# Designing a minibinder for the hydrogenase maturation protease HycI

How do you cover a greasy patch that has a charged side chain right beside it? That is the problem at this site on HycI, from Candidatus Micrarchaeota. Nonpolar groups like to be buried, whereas a glutamate taken out of water needs polar partners.

Here is the target: MELKNLLHGNVVILGVGNELRGDDGVGVYIAKKLKGRKVINAGVAPENFVGKIKKMKPERIVIFDALDFGGKPGEVKVVDARKTEGLKISTHSLPLSFFCGLFGKTEIYIVGIQPRNREFGGRIDREVKRSADDLIRGCI

And here is our starting binder, 79 residues long: MAIKSFAANAIFLKGKLILRVFASGITKEQAKELKKLQEQYSADQFTLQENNFYLFRFGYKNEEERKEIIEKAKEILAQ

Structure prediction before any mutation:
Amino acid sequence: MELKNLLHGNVVILGVGNELRGDDGVGVYIAKKLKGRKVINAGVAPENFVGKIKKMKPERIVIFDALDFGGKPGEVKVVDARKTEGLKISTHSLPLSFFCGLFGKTEIYIVGIQPRNREFGGRIDREVKRSADDLIRGCI
Amino acid sequence: MAIKSFAANAIFLKGKLILRVFASGITKEQAKELKKLQEQYSADQFTLQENNFYLFRFGYKNEEERKEIIEKAKEILAQ
Repeated sequence: MELKNLLHGNVVILGVGNELRGDDGVGVYIAKKLKGRKVINAGVAPENFVGKIKKMKPERIVIFDALDFGGKPGEVKVVDARKTEGLKISTHSLPLSFFCGLFGKTEIYIVGIQPRNREFGGRIDREVKRSADDLIRGCI
Repeated sequence: MAIKSFAANAIFLKGKLILRVFASGITKEQAKELKKLQEQYSADQFTLQENNFYLFRFGYKNEEERKEIIEKAKEILAQ
């Protein structure tokens, strides 16, 4: 599914992750680079923004996050958050079942970027950053 | 009725170690007990309630204290 199709309509975009942990900051990097009215830099605590998101009344929530799905570093996977069996989610994210429960029937998708390294103090890997930049260009 | 569930994870937020406890399908009494427990451990008393879903944040100092909070929370939820 092309990214522009996910972002069509009344959509809220969340960037989730820890900028202090290398590629784990990629979702936040994307949120900081995107320009538009419905982008939230949620960092490690997306629960801080539940009220704000509900006020926006989105048809869809799109989460950018580092996601380990066994791909190559920088590989992108779009996942329906209600169908994430067997996928690991960043430890700083809300449990997906909890998050989905907060928003009823709202569609929730994760645009996951396969990390190379999430060590504390690391920088975003060059291939991961390239993929993030490609995603950003697809949104603009 | 939501199925009773429990999860916990830790984050580092604004220079503090924070344990997040997620609960659903719990009684109002259990939620009050979790709030009382939160007050024993936390200067940051963030709580989120949406319908039958609850989130409590706990400040903690070390792994021993983190485990202690989890065990006490489990005791409350077993009632």

Every structure and outcome we discuss is computed by a predictive model rather than measured, so real binding may differ.

The binder presents a four-stranded sheet. Its R20, F46, L55 and R57 surround target E47, while its F22, L48 and F53 cover the patch around target L94, P95, F98 and L102. Each mutant is made from, and compared with, the best binder so far, our working design. Edits always refer to the binder.

## Around the target's glutamate

We begin with Q30N+L55I, which scores about level with the start and is not kept. Binder position 30, on the first helix, makes no lasting contact, and isoleucine on strand 4 rests against target E47 as leucine does. Binder S24 and N51 pick up contacts with target F98 and G101, to no net benefit.

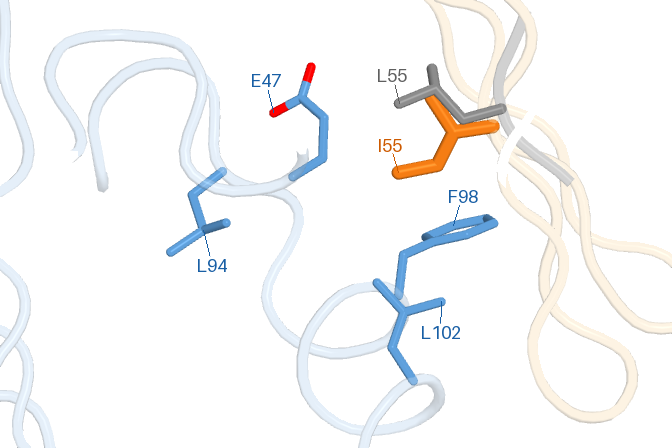
L55I near target E47 and F98, with the old side chain gray, the new one orange and target residues blue. Only one of the repeated predictions is pictured each time, with dashes for its possible hydrogen bonds; the discussion ignores those that don't recur across predictions.

F12L+R20Q brings a predicted loss. Binder R20, on strand 2, forms a salt bridge with target E47 and hydrogen bonds to the backbone of V44, H92 and S93. Glutamine, shorter and neutral, manages only a hydrogen bond to E47. Since binder F12 merely grazes target V44, the arginine is the likelier cause.

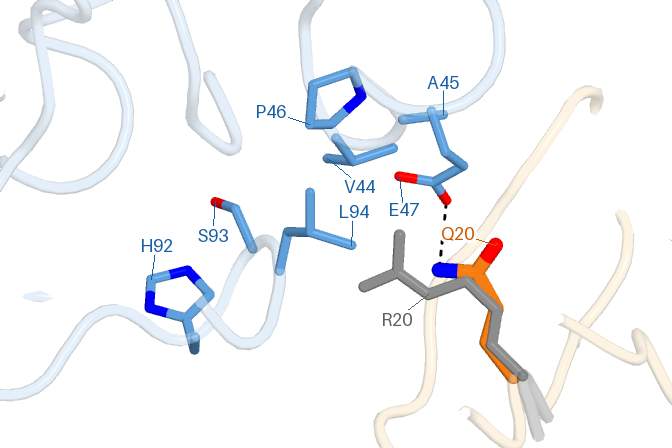
R20Q among target V44, E47, H92 and S93.

## The nonpolar patch

With A2P+E50V+F53Y, the modelled interface improves, and this becomes the working design. Valine on strand 3 keeps the glutamate's contacts with target K54 and L102, perhaps suiting the leucine better. Tyrosine on strand 4 still covers target F98 and G101 and now reaches L102. The proline sits in a loop outside the interface, and we cannot divide the credit among the three.

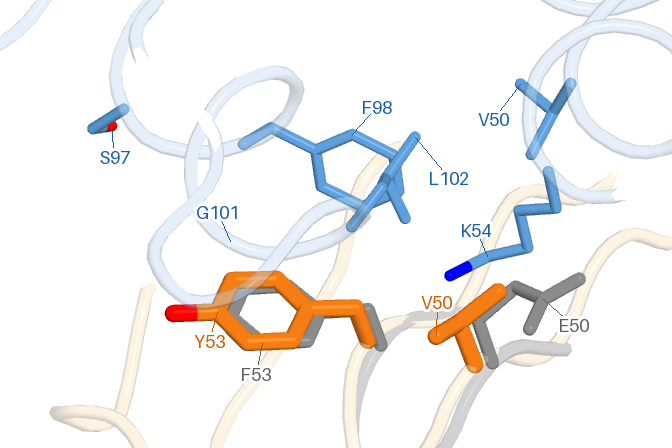
F53Y and E50V beside target K54, F98, G101 and L102.

Next comes N9Y+F22E, a large predicted loss. The model can no longer place the binder reliably, so we have only the old contacts: binder N9 brushes target S93, and binder F22 lies on target L94, P95 and F98. A carboxylate on that greasy surface is plausibly costly, though the tyrosine may contribute.

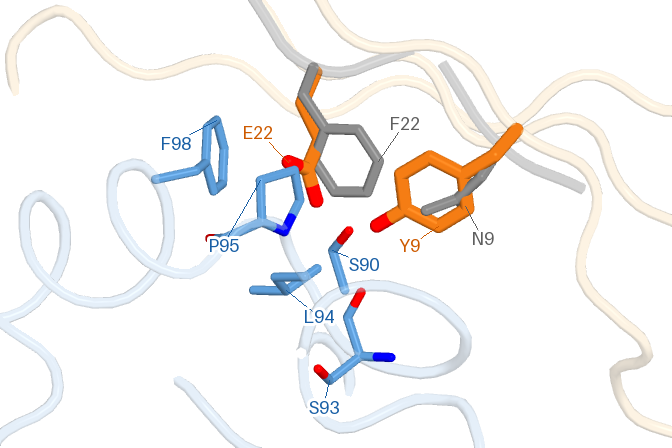
F22E and N9Y, laid onto the earlier pose, near target S93, L94, P95 and F98.

N9H+L55F is far inferior by the score, again with no dependable placement. In the working design, binder L55 touches both E47 and F98 of the target. A phenyl ring might crowd that space, or histidine might fit poorly near target S93.

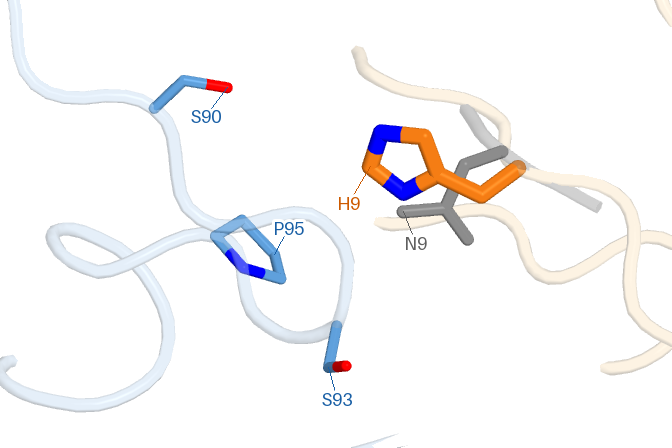
N9H near target S90, S93 and P95.

A23L+S24V+Q30N gives a predicted gain, and we carry all three forward. On strand 2, position 23 skims target F98 before and after, and the new valine now brushes it too. Position 30 stays out of contact, while binder R57 loses its packing against target E47 but keeps the salt bridge. Valine's preference for strands may help, but these contacts explain little.

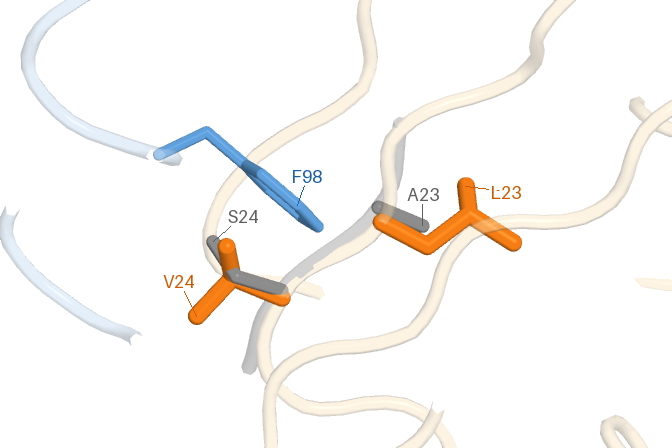
A23L and S24V beside target F98.

## The arginines and the surrounding scaffold

Under F12Y+R20L+R57K, the modelled interface deteriorates sharply, and the binder's position becomes uncertain. In the working design, both arginines pair with target E47, and R57 also hydrogen bonds to target N48. Leucine has no polar group to offer, and lysine keeps the charge with fewer hydrogen bond donors. Disruption of that network is a reasonable guess.

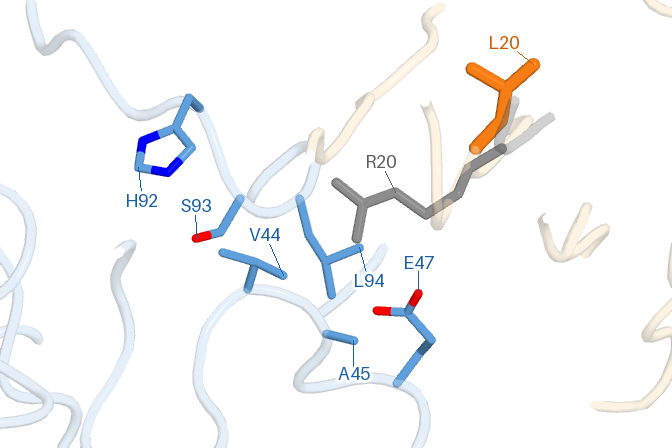
R20L, laid onto the earlier pose, near target V44, E47 and S93.

Now take I3P+L17P. It is superior by the score and becomes the working design. Neither position 3, in a loop, nor position 17, on strand 2, holds a contact with the target before or after. Proline restricts the backbone and might favor a useful shape, but the contacts give no explanation.

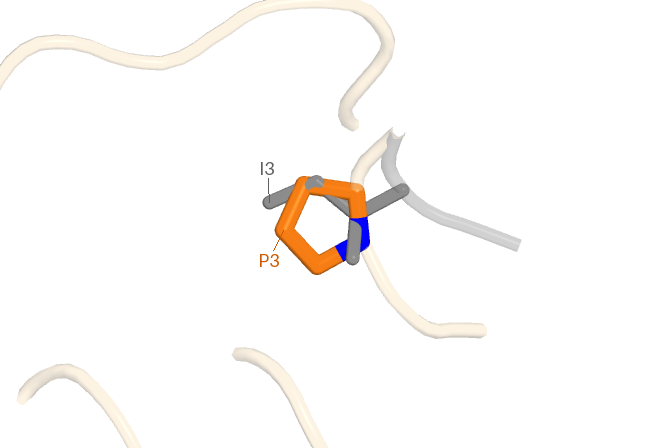
I3P, with no target residue near enough to draw.

For L48I+V50A+R57F, the predicted loss is large, and no trustworthy complex emerges. Phenylalanine cannot reproduce the bonds from binder R57 to target E47 and N48. Meanwhile, the strand 3 edits reshape the leucine lying on target V50 and L102 and trim the valine lying on target K54 and L102. Either region could be responsible.

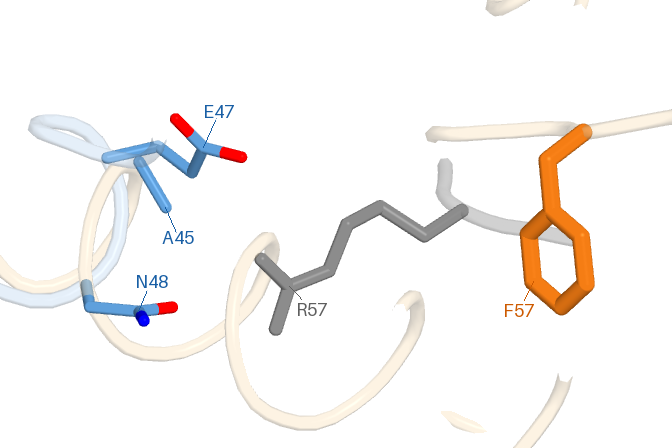
R57F, laid onto the earlier pose, beside target A45, E47 and N48.

## The middle of the sheet

The mutant F22M+F46R+L48I scores far below the working design, and its placement is unresolved. Methionine replaces the flat ring over target L94, P95 and F98 with a flexible chain. Binder F46, in a loop, normally leans on target E47 and N48. Arginine there could in principle pair with the glutamate, but the accompanying edits keep us from judging it alone.

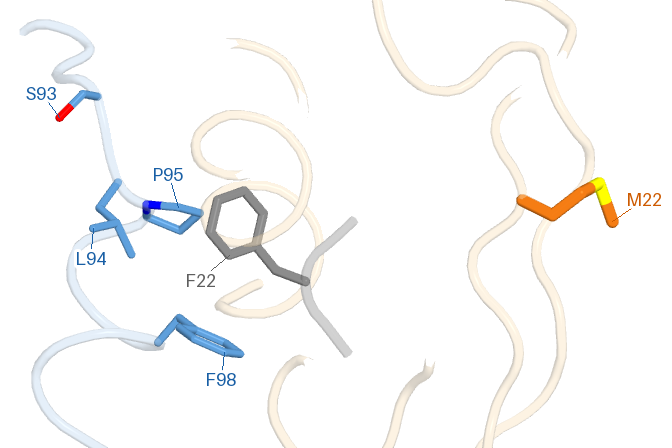
F22M, laid onto the earlier pose, near target L94, P95 and F98.

F22L+L55R+R57W produces a steep predicted loss, with no reliable arrangement of the two chains. It removes the ring from binder position 22, puts a charge beside target F98, and takes a salt bridge partner from target E47. Any of these could matter.

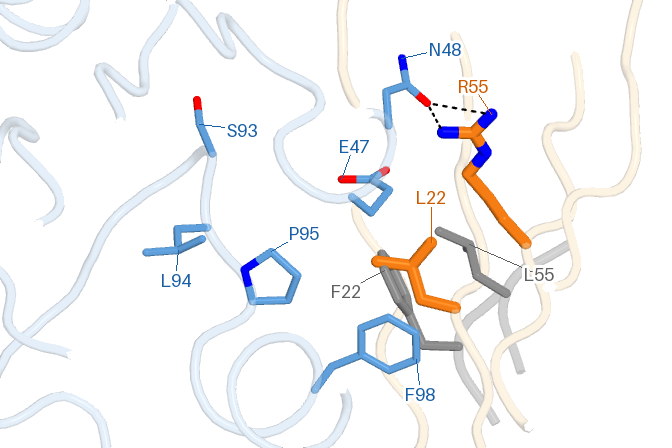
F22L and L55R among target E47, N48, L94, P95 and F98.

With F12L+L55I, the score hardly moves, and the working design stands. Leucine on strand 1 grazes target V44 just as phenylalanine does. Isoleucine keeps target E47 and F98 and adds L94, so an extra contact need not mean a better design.

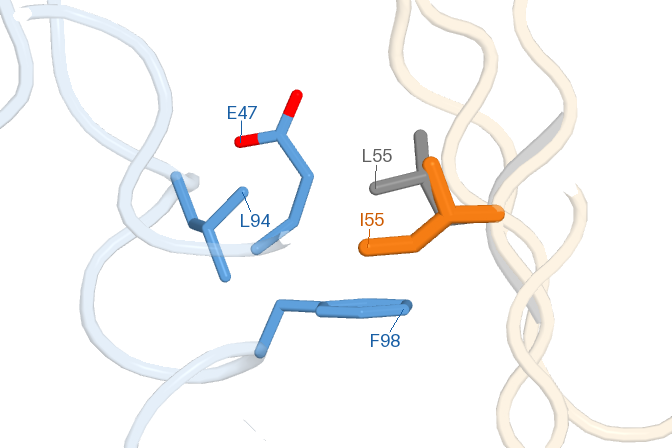
L55I beside target E47, L94 and F98.

L55I+N62T is essentially a tie, and we leave it aside. Isoleucine again meets target E47 and F98, while binder position 62, in a loop, stays off the target. Position 55 appears to accept either branching pattern at this size.

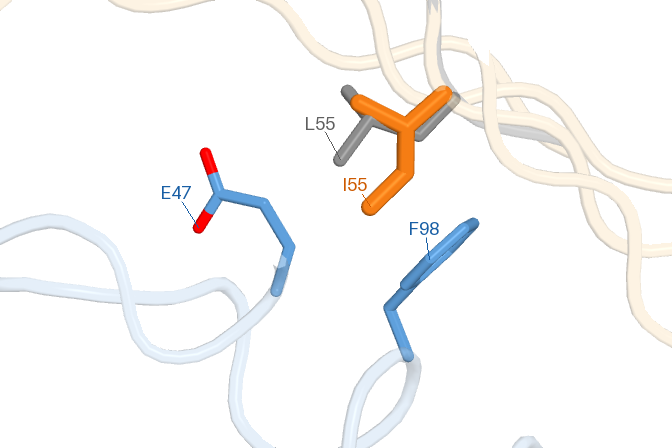
L55I with target E47 and F98.

## Facing the target's helices and loops

The modelled interface deteriorates with F12I+Y53N+L55I. Both isoleucines preserve the earlier contacts, but asparagine retains only target F98, giving up G101 and L102. Binder L48 also loses target L102. Because L55I is tolerated in other mutants, suspicion falls mainly on the missing tyrosine ring.

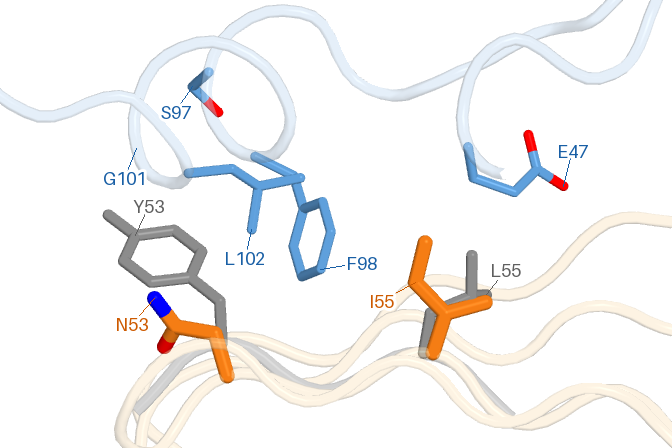
Y53N and L55I near target E47, F98, G101 and L102.

N9S+R20Y+V50Q is greatly inferior by the score, and the model cannot settle where it sits. Tyrosine cannot replace the salt bridge from binder R20 to target E47, and glutamine brings a polar group toward target L102. Every mutant we have seen without R20 loses ground, although none changes it alone.

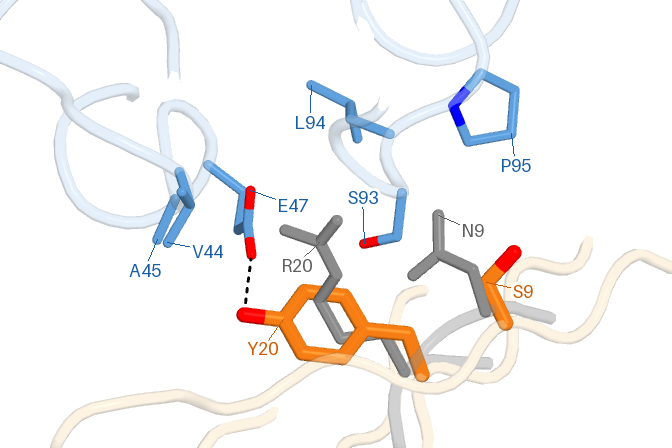
R20Y and N9S near target V44, E47, S93 and P95.

From L48D+Y53G+G59A we get a large predicted loss. Aspartate leaves target V50 and L102 for F98 and G101, glycine scarcely reaches target F98, and binder position 59 stays out of contact. Binder R20, F22 and V50 each lose some packing too. Stripping away nonpolar cover and adding a charge seems to shift the whole interface.

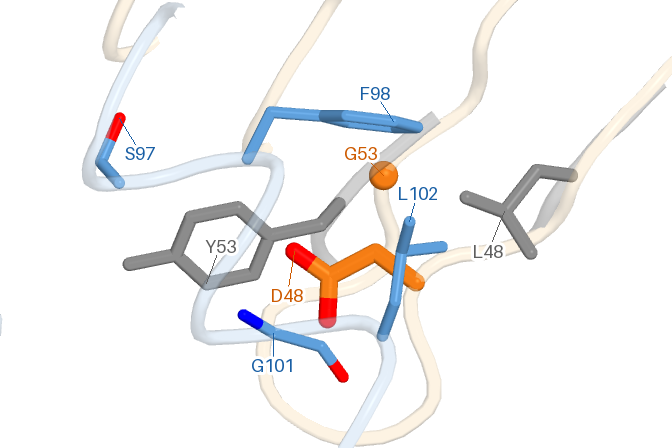
L48D and Y53G near target F98, G101 and L102, with the old binder laid onto the new pose.

With F12I+F22L+Y53W, the modelled interface deteriorates badly. Isoleucine still brushes target V44, and leucine still meets target L94, P95 and F98. Tryptophan, however, sits on target S97 and F98, abandoning G101 and L102, and the binder's strand 3 loses touch with target V50 and K54. The larger ring may displace the sheet, though leucine may also fill its place less well.

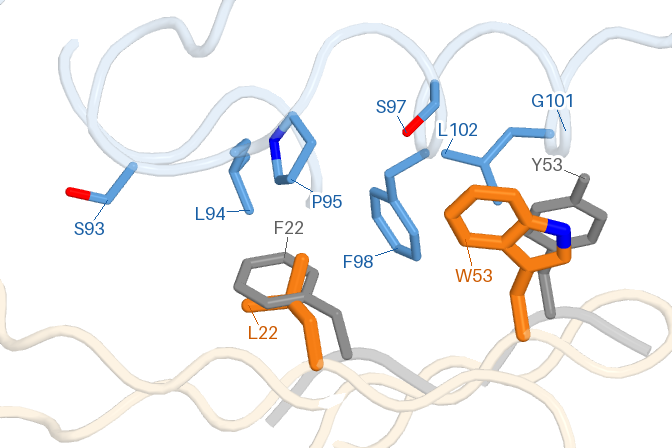
Y53W and F22L among target L94, P95, S97, F98 and L102.

## The interface as a whole

The best design carries A2P+I3P+L17P+A23L+S24V+Q30N+E50V+F53Y. It is far superior to the start by the score, and its interface is confidently predicted.

Here is its sequence: MPPKSFAANAIFLKGKPILRVFLVGITKENAKELKKLQEQYSADQFTLQVNNYYLFRFGYKNEEERKEIIEKAKEILAQ

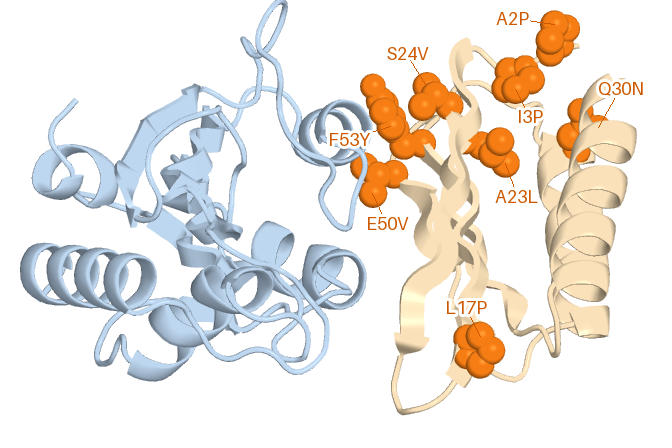
The final complex, with the target pale blue, the binder pale orange and side chains that differ from the start as orange spheres.

So what does this target want? Around its E47, the predictions favor arginines at binder positions 20 and 57. Both form salt bridges, with R20 also hydrogen bonding to the backbone of target V44, and R57 to target N48. Binder F46 sits alongside, and leucine or isoleucine at 55 spans target E47 and F98.

Over the nonpolar patch, they favor phenylalanine at binder position 22, leucine at 48, valine at 50 and tyrosine at 53. Position 12 appears more forgiving, and edits outside the interface, such as the pair of prolines at 3 and 17, can bring a predicted gain.

They disfavor mutants that remove either arginine, replace F22, put a charge at 48 or 55, or make 53 much smaller or larger. Those edits all come with others, so each warning is an inference. Overall, the predictions favor charged partners for the glutamate and closely sized, uncharged side chains for the patch beside it.